# Designing an antibody Fv against a Proteus DUF6694 lipoprotein

The target is a DUF6694 family lipoprotein from Proteus, possibly just one domain of it.

Target sequence: MKKFLTVAVLSLFLIGCGEAKFKASSTDEIKQSMQLMKEELPAEQFAQLQKAVLKAMFEVGSTKGSDQEKQQLFKDKLDGKTAKEIIEMAEKK

Starting Fv, with heavy (HC) and light (LC) chains each numbered sequentially: VH: EVQLVESGGGLVQPGRSLKLSCLASGSDLFFEIFKWIRQAPGKGLEWVASILDSEELKYYADTVKGRFTISRDNARNTLYLQMTSLRSEDTALYYCAAQNFIGLFFGKEFWGPGTVVTVSS VL: EIVLTQSPTTMAASPGEKVTLNCLASSSIKLLTWYQQKSGASPKLWIYGTSNLASGVPNRFSGSGSGTSYSLAISSMEAEDVATYYCLHSYEFKSYTFGAGTKLELK

Predicted complex (target, then binder):
């Protein structure tokens, strides 16, 4: 017997969280986002996500700038995006 | 501060097997990338294998493909290299290297002191 | 398939001299990494993303290049800079290729 979450209040919270969004304002948030998505995604899709995130980290880390500028660039690239959006972004040139 | 310590090296005959270990200790041990890099006596650096956090993304140098297997146990903070069908050309000091998120952004990579593998008749 | 050719194989410099080490790629690449290895020690990440200094690297070091031609420069040689320097290329974390190294000595 499947247990479904009941009633409109929980449904409203789940609607707001229908797809997990990457949080990239700190290294702790990045780690937490990766752990959440590892638990939520099929293994193949998580591997694609991990490659995409590592590619973004490498690209940002390779830019010239202060540590704060690099952190802001990484946040601008990934913060608030779903795993699907991040994977699609990395597949483009 | 992260410390990496390799072990499992030794003297073996050609065709035999060894398993190398690399134990990580310290803080912030969520490594995005682990690598094995070797250096033959008097020679330069050669990449051997790497593995990402997912444990499914493993990559090998052509010189070791099919003979060596990289793996990691994230719960034990340990990286492994299973080496089979060893050849004299595999004689080297084997280094473990790792990067976490901070290291990818700020140019920091951790290395162990290496473990010696000698393959000789 | 990328081959990195480092030149010179060995170089000597006096304290205060400018030093330039070269790394030539067999085909165009996007980014290059440098390592420093002192005798008897593990390698250290030295320059990443072509021109960013790794943590703890003195600002007399610089990296530059594009396409097939890359270099590491020291604006003023110091005794502590005696080491072998390796260039490295990685293809999307799937493979890594080192150059053969340049041994930098004190004259």
């Amino acid at each position: 017997m499947k247990k479904f979450l009941t009633v409109a209040v929980l449904s409203l919270f789940l609607i707001g969280c229908g797809e997990a969004k990457f949080k990239a304002s700190s290294t702790d948030e990045i780690k937490q986002s990766m752990q959440l998505m590892k638990e939520e995604l099929p293994a193949e899709q998580f591997a694609q996500l991990q490659k995409a995130v590592l590619k973004a980290m490498f690209e940002v880390g390779s830019t010239k700038g202060s540590d704060q500028e690099k952190q802001q660039l990484f946040k601008d690239k990934l913060d608030g995006k779903t795993a699907k959006e991040i994977i699609e972004m990395a597949e483009k040139k | 501060e992260v410390q990496l310590v390799e072990s499992g090296g030794g003297l073996v005959q050609p065709g035999r097997s060894l398993k190398l270990s690399c134990l990580a200790s310290g803080s912030d041990l969520f490594f995005e990338i682990f690598k094995w890099i070797r250096q033959a006596p008097g020679k330069g650096l050669e990449w051997v294998a790497s593995i990402l956090d997912s444990e499914e993304l493993k990559y090998y140098a052509d010189t070791v493909k099919g003979r060596f297997t990289i793996s990691r146990d994230n719960a034990r903070n340990t990286l492994y290299l299973q080496m089979t069908s060893l050849r004299s050309e595999d004689t080297a000091l084997y280094y473990c290297a790792a990067q976490n998120f901070i290291g990818l952004f700020f140019g920091k990579e951790f290395w162990g002191p290496g473990t010696v593998v000698t393959v000789s008749s | 398939e990328i081959v990195l050719t480092q030149s010179p194989t060995t170089m000597a410099a006096s304290p205060g001299e400018k030093v330039t080490l070269n790394c030539l790629a067999s085909s165009s690449i996007k980014l290059l990494t440098w390592y420093q290895q002192k005798s008897g020690a593990s390698p250290k990440l030295w320059i990443y993303g072509t021109s960013n200094l790794a943590s703890g690297v003195p600002n007399r070091f610089s990296g530059s290049g594009s396409g097939t031609s890359y270099s590491l420069a020291i604006s003023s040689m110091e005794a502590e800079d005696v080491a072998t320097y390796y260039c490295l290329h990685s293809y999307e974390f799937k493979s890594y290729t080192f150059g053969a190294g340049t041994k930098l000595e004190l004259k």

Every structure and binding effect described here is computed, and none has been measured.

## CDR-L1 and the surrounding loops

What does LC L31→Y do to binding? It is predicted to strengthen it. Tyrosine lies against target F58 and S62 just as leucine does, while HC F101 loses touch with target K31. The broader ring may fit this surface better, though the contacts alone do not explain the gain. This mutant becomes the parent sequence.

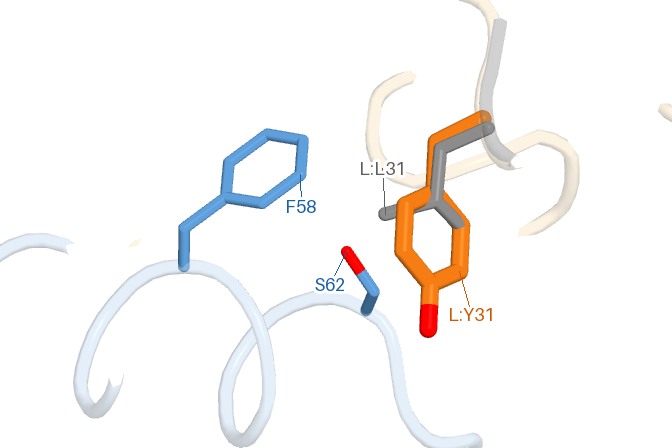
LC L31→Y beside target F58 and S62, with the old side chain gray, the new one orange and target residues blue. In every panel, a dashed line is a polar contact in that particular model; the discussion ignores those that don't recur across predictions.

Should HC F30→Y/HC E32→K/LC S51→R/LC F93→L be considered a downgrade? Yes, the prediction is weaker binding. HC K32 and LC R51 settle against target L54 and K64, respectively, and the other substitutions keep their partners. Added positive charge may suit this lysine-rich target poorly, and LC L93 offers target F58 no aromatic ring. The parent sequence stays.

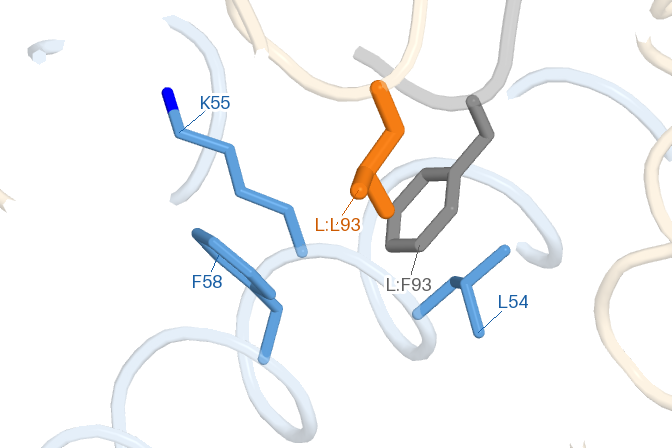
LC F93→L near target L54, K55 and F58.

Would HC F30→Y/HC F106→Y/LC G49→T compromise the hold on the target? Yes, the modelled hold weakens. HC Y106 hydrogen-bonds to target Q71 but leaves M57 and G61, and HC Y30 slips off target K31. LC T49 gains contact with target F58 and S62. New contacts evidently do not guarantee improvement, and none of these substitutions is kept.

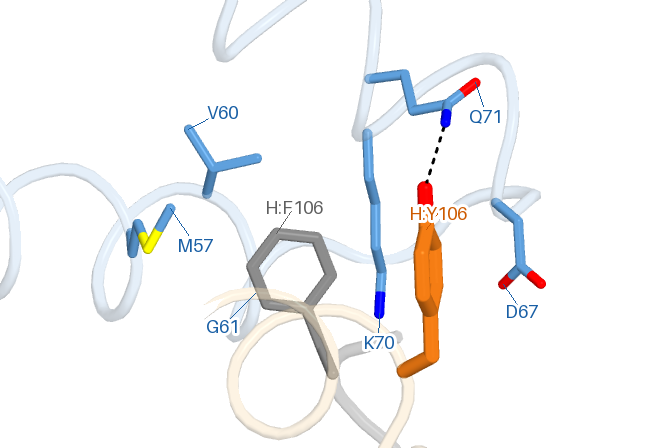
HC F106→Y among target M57, G61, D67 and Q71.

## CDR-H2 and its neighbours

Is HC D28→W/HC S54→Y/LC Y31→T a better, worse or equivalent binder? It is predicted to be far worse, with no reliable placement on the target. It removes the HC D28 salt bridge to target K31 and the LC Y31 ring. It also puts a bulky side chain where HC S54 sits against target F46 and Q50, so crowding is one possible cause.

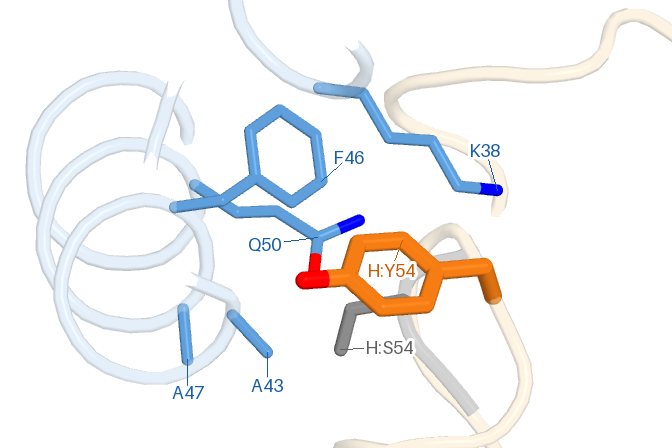
HC S54→Y, laid onto the parent's pose, near target F46, A47 and Q50.

Could HC D28→S/HC E32→T/HC L52→R/LC N52→W cost the binder some grip? Yes, a great deal by prediction, and the binding pose is uncertain. In the parent sequence, LC N52 hydrogen-bonds to the backbone of target G61, S62 and T63, which tryptophan is unlikely to reproduce. The mutant also removes acidic groups and brings a charge toward hydrophobic target L54.

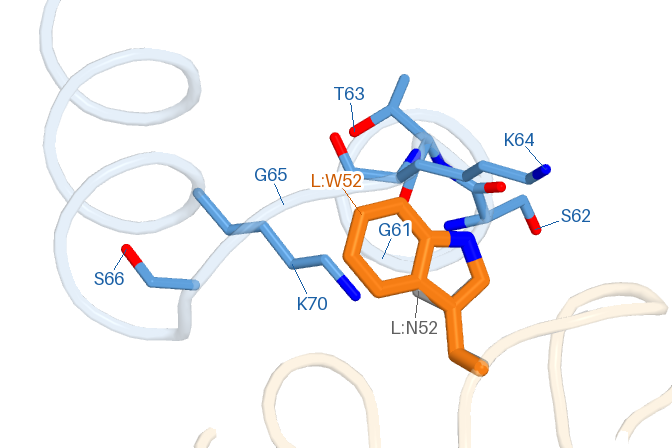
LC N52→W, laid onto the parent's pose, beside target G61, S62, T63 and K70.

What does HC E56→I do to affinity? Nothing meaningful, as computed. Both side chains rest on target A43. Elsewhere LC E92 gains a salt bridge to target K55, while HC F30 leaves target K31. A hydrophobic residue seems tolerated here without helping by itself, and the parent sequence is unchanged.

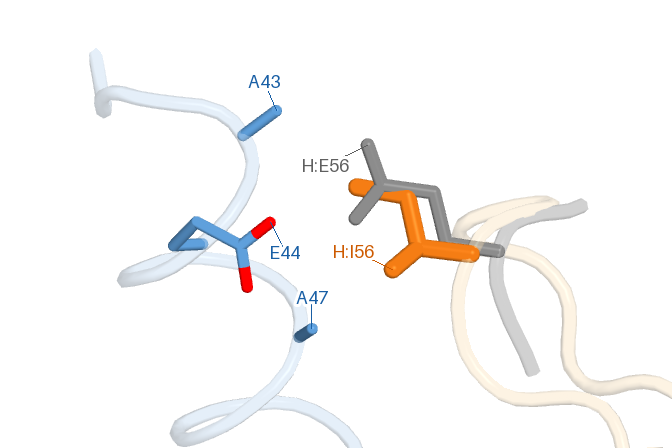
HC E56→I near target A43, E44 and A47.

How does HC F30→V/HC L52→D/HC S54→D affect binding? Predicted binding falls sharply, and no dependable pose emerges. In the parent sequence these positions meet target K31, F46, Q50 and L54. Burying carboxylates beside a phenylalanine and a leucine would be costly, which may explain the drop despite the lysines nearby.

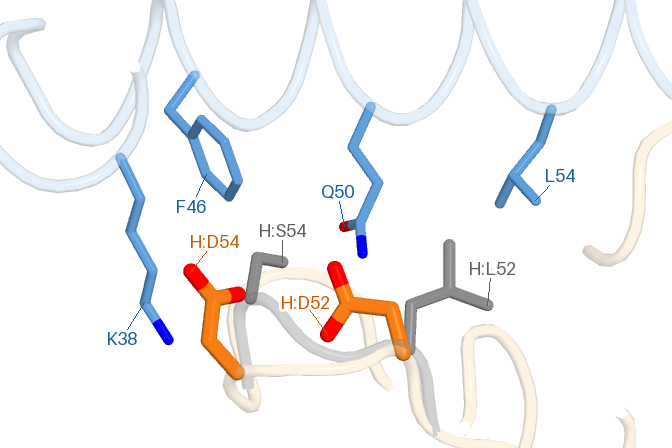
HC S54→D and HC L52→D, laid onto the parent's pose, near target F46, Q50 and L54.

Is HC S54→A/LC Y31→W/LC F93→H a step down from the parent sequence? Yes, a large predicted one. HC A54 loses the serine's contacts with target F46 and Q50, and the more polar LC H93 only grazes target L54 and F58. LC W31 still meets target F58 and S62, so the other substitutions are the more obvious suspects.

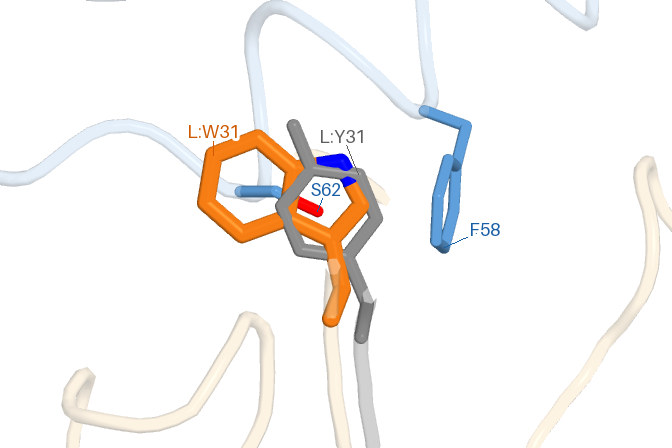
LC Y31→W beside target F58 and S62.

Would HC D53→G/HC Y59→F/HC F106→L/LC G49→A weaken the hold? Yes, according to the model. HC G53 gives up a salt bridge to target K38 with little in return, and HC F59 drifts from target K51. HC L106 trades target M57 and G61 for D67, a poor chemical match for leucine. LC A49 moves closer to target S62, but the mutant is dropped.

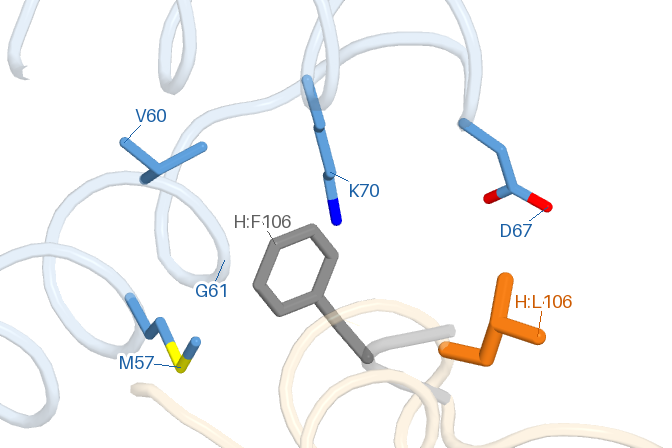
HC F106→L near target M57, G61 and D67.

How does HC D53→P/HC E56→I/LC S90→L rate: better, worse or equivalent? It is predicted to bind better. HC P53 also gives up the bridge to target K38, but nestles against Q50 and L54. HC I56 spans target A43 and A47, and LC L90 reaches target F58, which serine does not. Since HC E56→I alone is neutral, the gain probably needs one or both of its companions. All three enter the parent sequence.

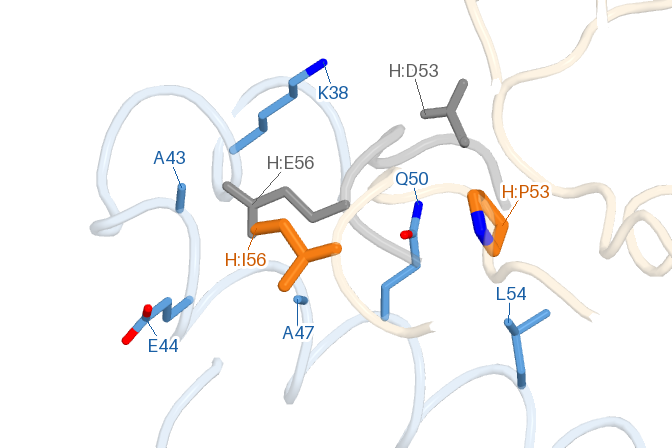
HC E56→I and HC D53→P along target A43, A47, Q50 and L54.

## CDR-H1 and the CDR3 loops

Could HC F30→D/HC I33→V/LC L90→N loosen the grip? No, the computed grip stays about the same. HC D30 abandons the ring's packing on target M34, K38 and F46, LC N90 merely brushes target F58, and HC V33 stays on target L54. The contacts do not explain why these losses cost so little. The parent sequence is retained.

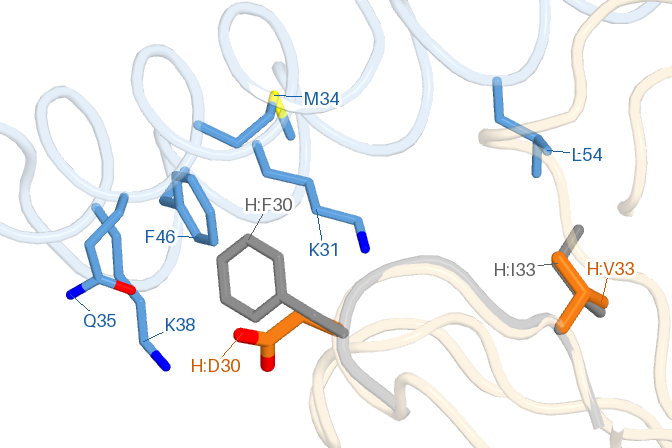
HC F30→D and HC I33→V near target M34, K38, F46 and L54.

What happens to affinity with HC I33→V/HC E55→G/HC L104→G/HC F106→K? Predicted affinity rises. HC F106 scarcely reaches target G61, whereas lysine forms a salt bridge with target D67. HC V33 eases away from target L54, and neither glycine replaces a steady contact. Elsewhere HC F31 gains target I30 and M57, and LC E92 pairs with target K51. Charge pairing is a plausible contributor, though no substitution is isolated. This is the new parent sequence.

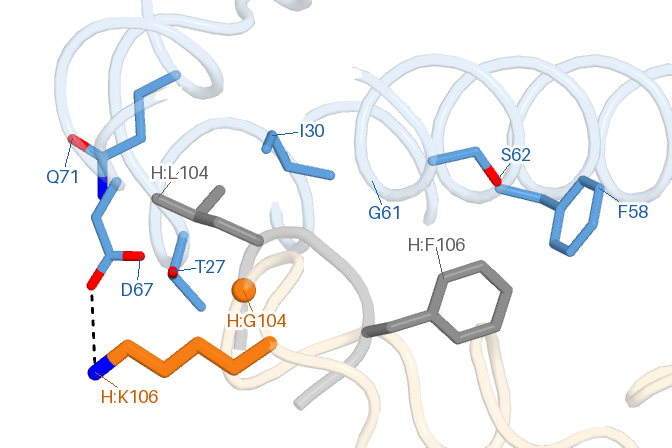
HC F106→K and HC L104→G, with target T27, G61, D67 and Q71.

What does HC F30→I/HC F31→L/HC I102→Y/LC Y31→I do to binding? It greatly weakens predicted binding. HC I30 keeps target M34 but loses Q35, K38 and F46. HC L31 lets go of target I30 and K31, and HC Y102 leaves target T27. LC I31 still lies on target S62, but the HC Y59 and LC E92 links to target K51 vanish. The damage appears to be spread across the interface.

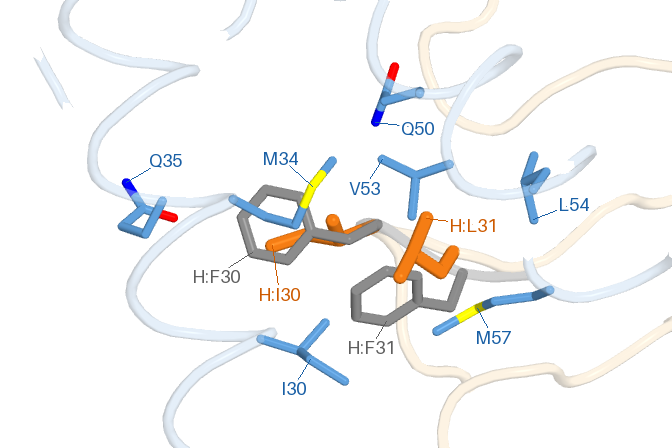
HC F31→L and HC F30→I near target I30, M34, L54 and M57.

## The CDR2 loops and the rest of the interface

Does HC L52→F/LC Y31→S/LC Y48→R/LC G49→P count as a downgrade? Yes, a steep one in the model. HC F52 keeps target K51 and L54, but neighbouring HC P53 loses L54. LC S31 hardly meets the target, LC R48 shifts from target G61 to F58, and LC P49 presses on target G61 and S62. LC N52 loses its hydrogen bond to target S62, suggesting a disturbed fit.

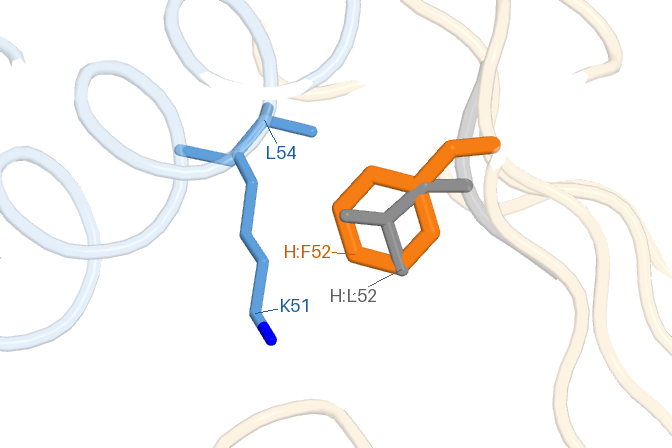
HC L52→F beside target K51 and L54.

Is HC L52→W/HC I102→V/HC K106→R/LC G49→S likely to compromise the hold? Yes, severely, by prediction. HC R106 preserves the bridge to target D67, HC W52 stays on target K51 and L54, and HC V102 loses target K31. LC S49 hydrogen-bonds to target S62, but LC N52 loses its backbone bonds to target S62 and T63. Added bulk may be displacing useful neighbours.

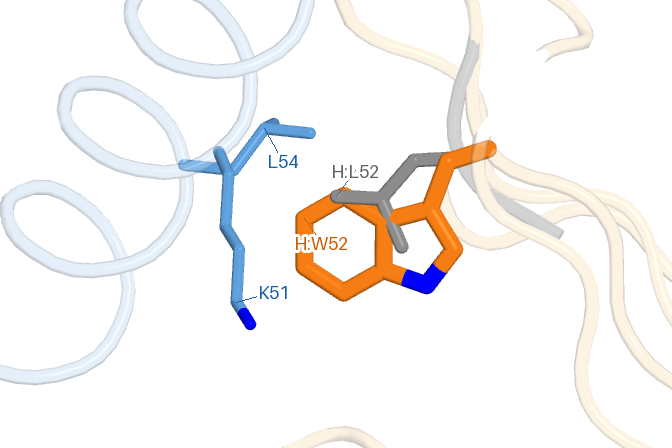
HC L52→W against target K51 and L54.

Is HC F30→I/HC S54→N/LC Y48→P/LC N52→S better, worse or equivalent? It is expected to bind far worse. HC N54 touches target A47 and Q50 but loses the backbone hydrogen bond to Q50, and HC I30 retains only target M34. LC P48 leaves target G61, while LC S52 seems too short to hold the target backbone at S62 and T63.

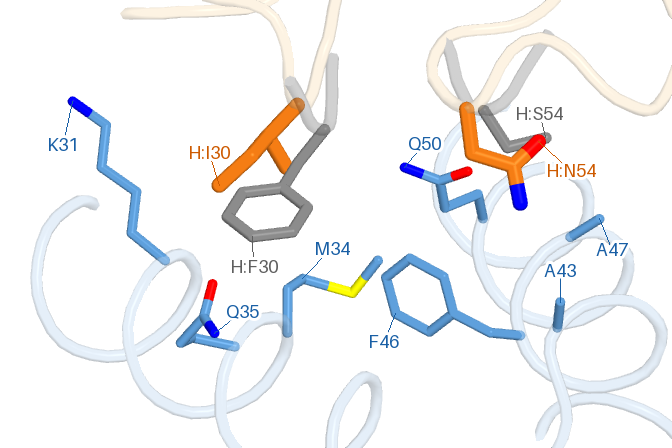
HC F30→I and HC S54→N near target M34, A47 and Q50.

Could HC F30→D/LC L90→F/LC E92→H cost some grip? No, the predicted grip holds steady. HC D30 again sheds the ring's packing, and LC F90 stays on target F58. LC H92 rests against target K51 and K55 without the salt bridges. Neither that ring nor those bridges appears indispensable, but the parent sequence stands.

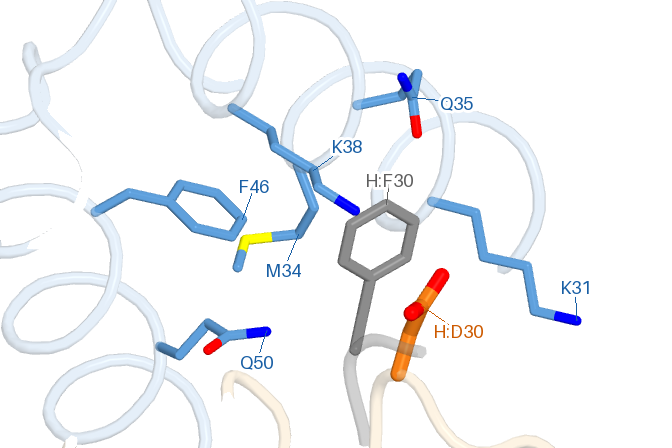
HC F30→D near target M34, Q35, K38 and F46.

What does HC S54→I/HC F105→Y/LC L90→T do to affinity? Predicted affinity drops steeply, with no trustworthy pose. In the parent sequence, HC F105 nests among target M57, V60, G61, K70, Q71 and F74, where a hydroxyl may be hard to bury. Branched HC I54 may crowd target Q50. LC L90→T is a weaker suspect, since asparagine there appears tolerated.

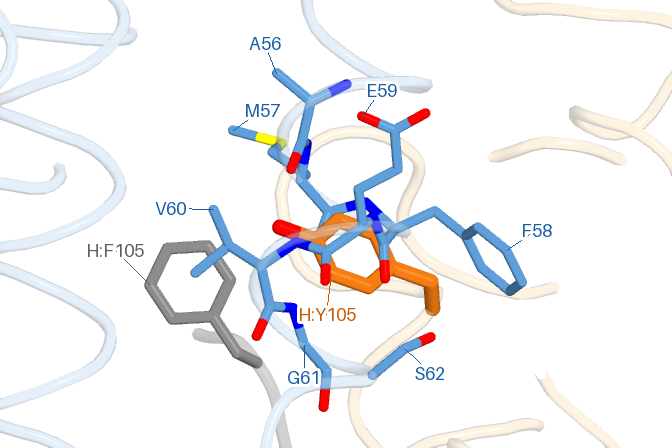
HC F105→Y, laid onto the parent's pose, near target M57, V60 and G61.

## What this target wants from a binder

The best design carries HC I33→V/D53→P/E55→G/E56→I/L104→G/F106→K and LC L31→Y/S90→L. It is predicted to bind far better than the starting Fv, with a confidently modelled interface.

Final sequence: VH: EVQLVESGGGLVQPGRSLKLSCLASGSDLFFEVFKWIRQAPGKGLEWVASILPSGILKYYADTVKGRFTISRDNARNTLYLQMTSLRSEDTALYYCAAQNFIGGFKGKEFWGPGTVVTVSS VL: EIVLTQSPTTMAASPGEKVTLNCLASSSIKYLTWYQQKSGASPKLWIYGTSNLASGVPNRFSGSGSGTSYSLAISSMEAEDVATYYCLHLYEFKSYTFGAGTKLELK

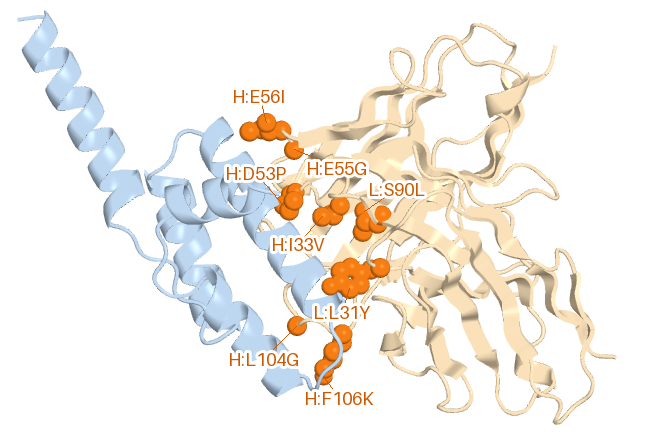
The final complex, with the target pale blue, the binder pale orange and side chains that differ from the start as orange spheres.

The predictions favor hydrophobic coverage of the target's helices. HC F31, F101 and F105 gather around target M57, HC L52 and P53 cover target L54, and LC L90 meets target F58. At LC position 31, beside target S62, tyrosine is the one substitution shown to help alone.

Around this core, they favor precisely placed polar groups: a small HC S54 at target Q50, LC N52 along the backbone of target S62 and T63, and HC K106 opposite target D67. HC positions 30 and 56 and LC positions 90 and 92 allow some variation.

The predictions disfavor replacing HC L52, HC S54, LC N52 or the LC F93 ring, enlarging LC G49, and burying charge beside target L54. Every mutant with such a change fares worse, although each carries several substitutions, so the individual blame remains an inference.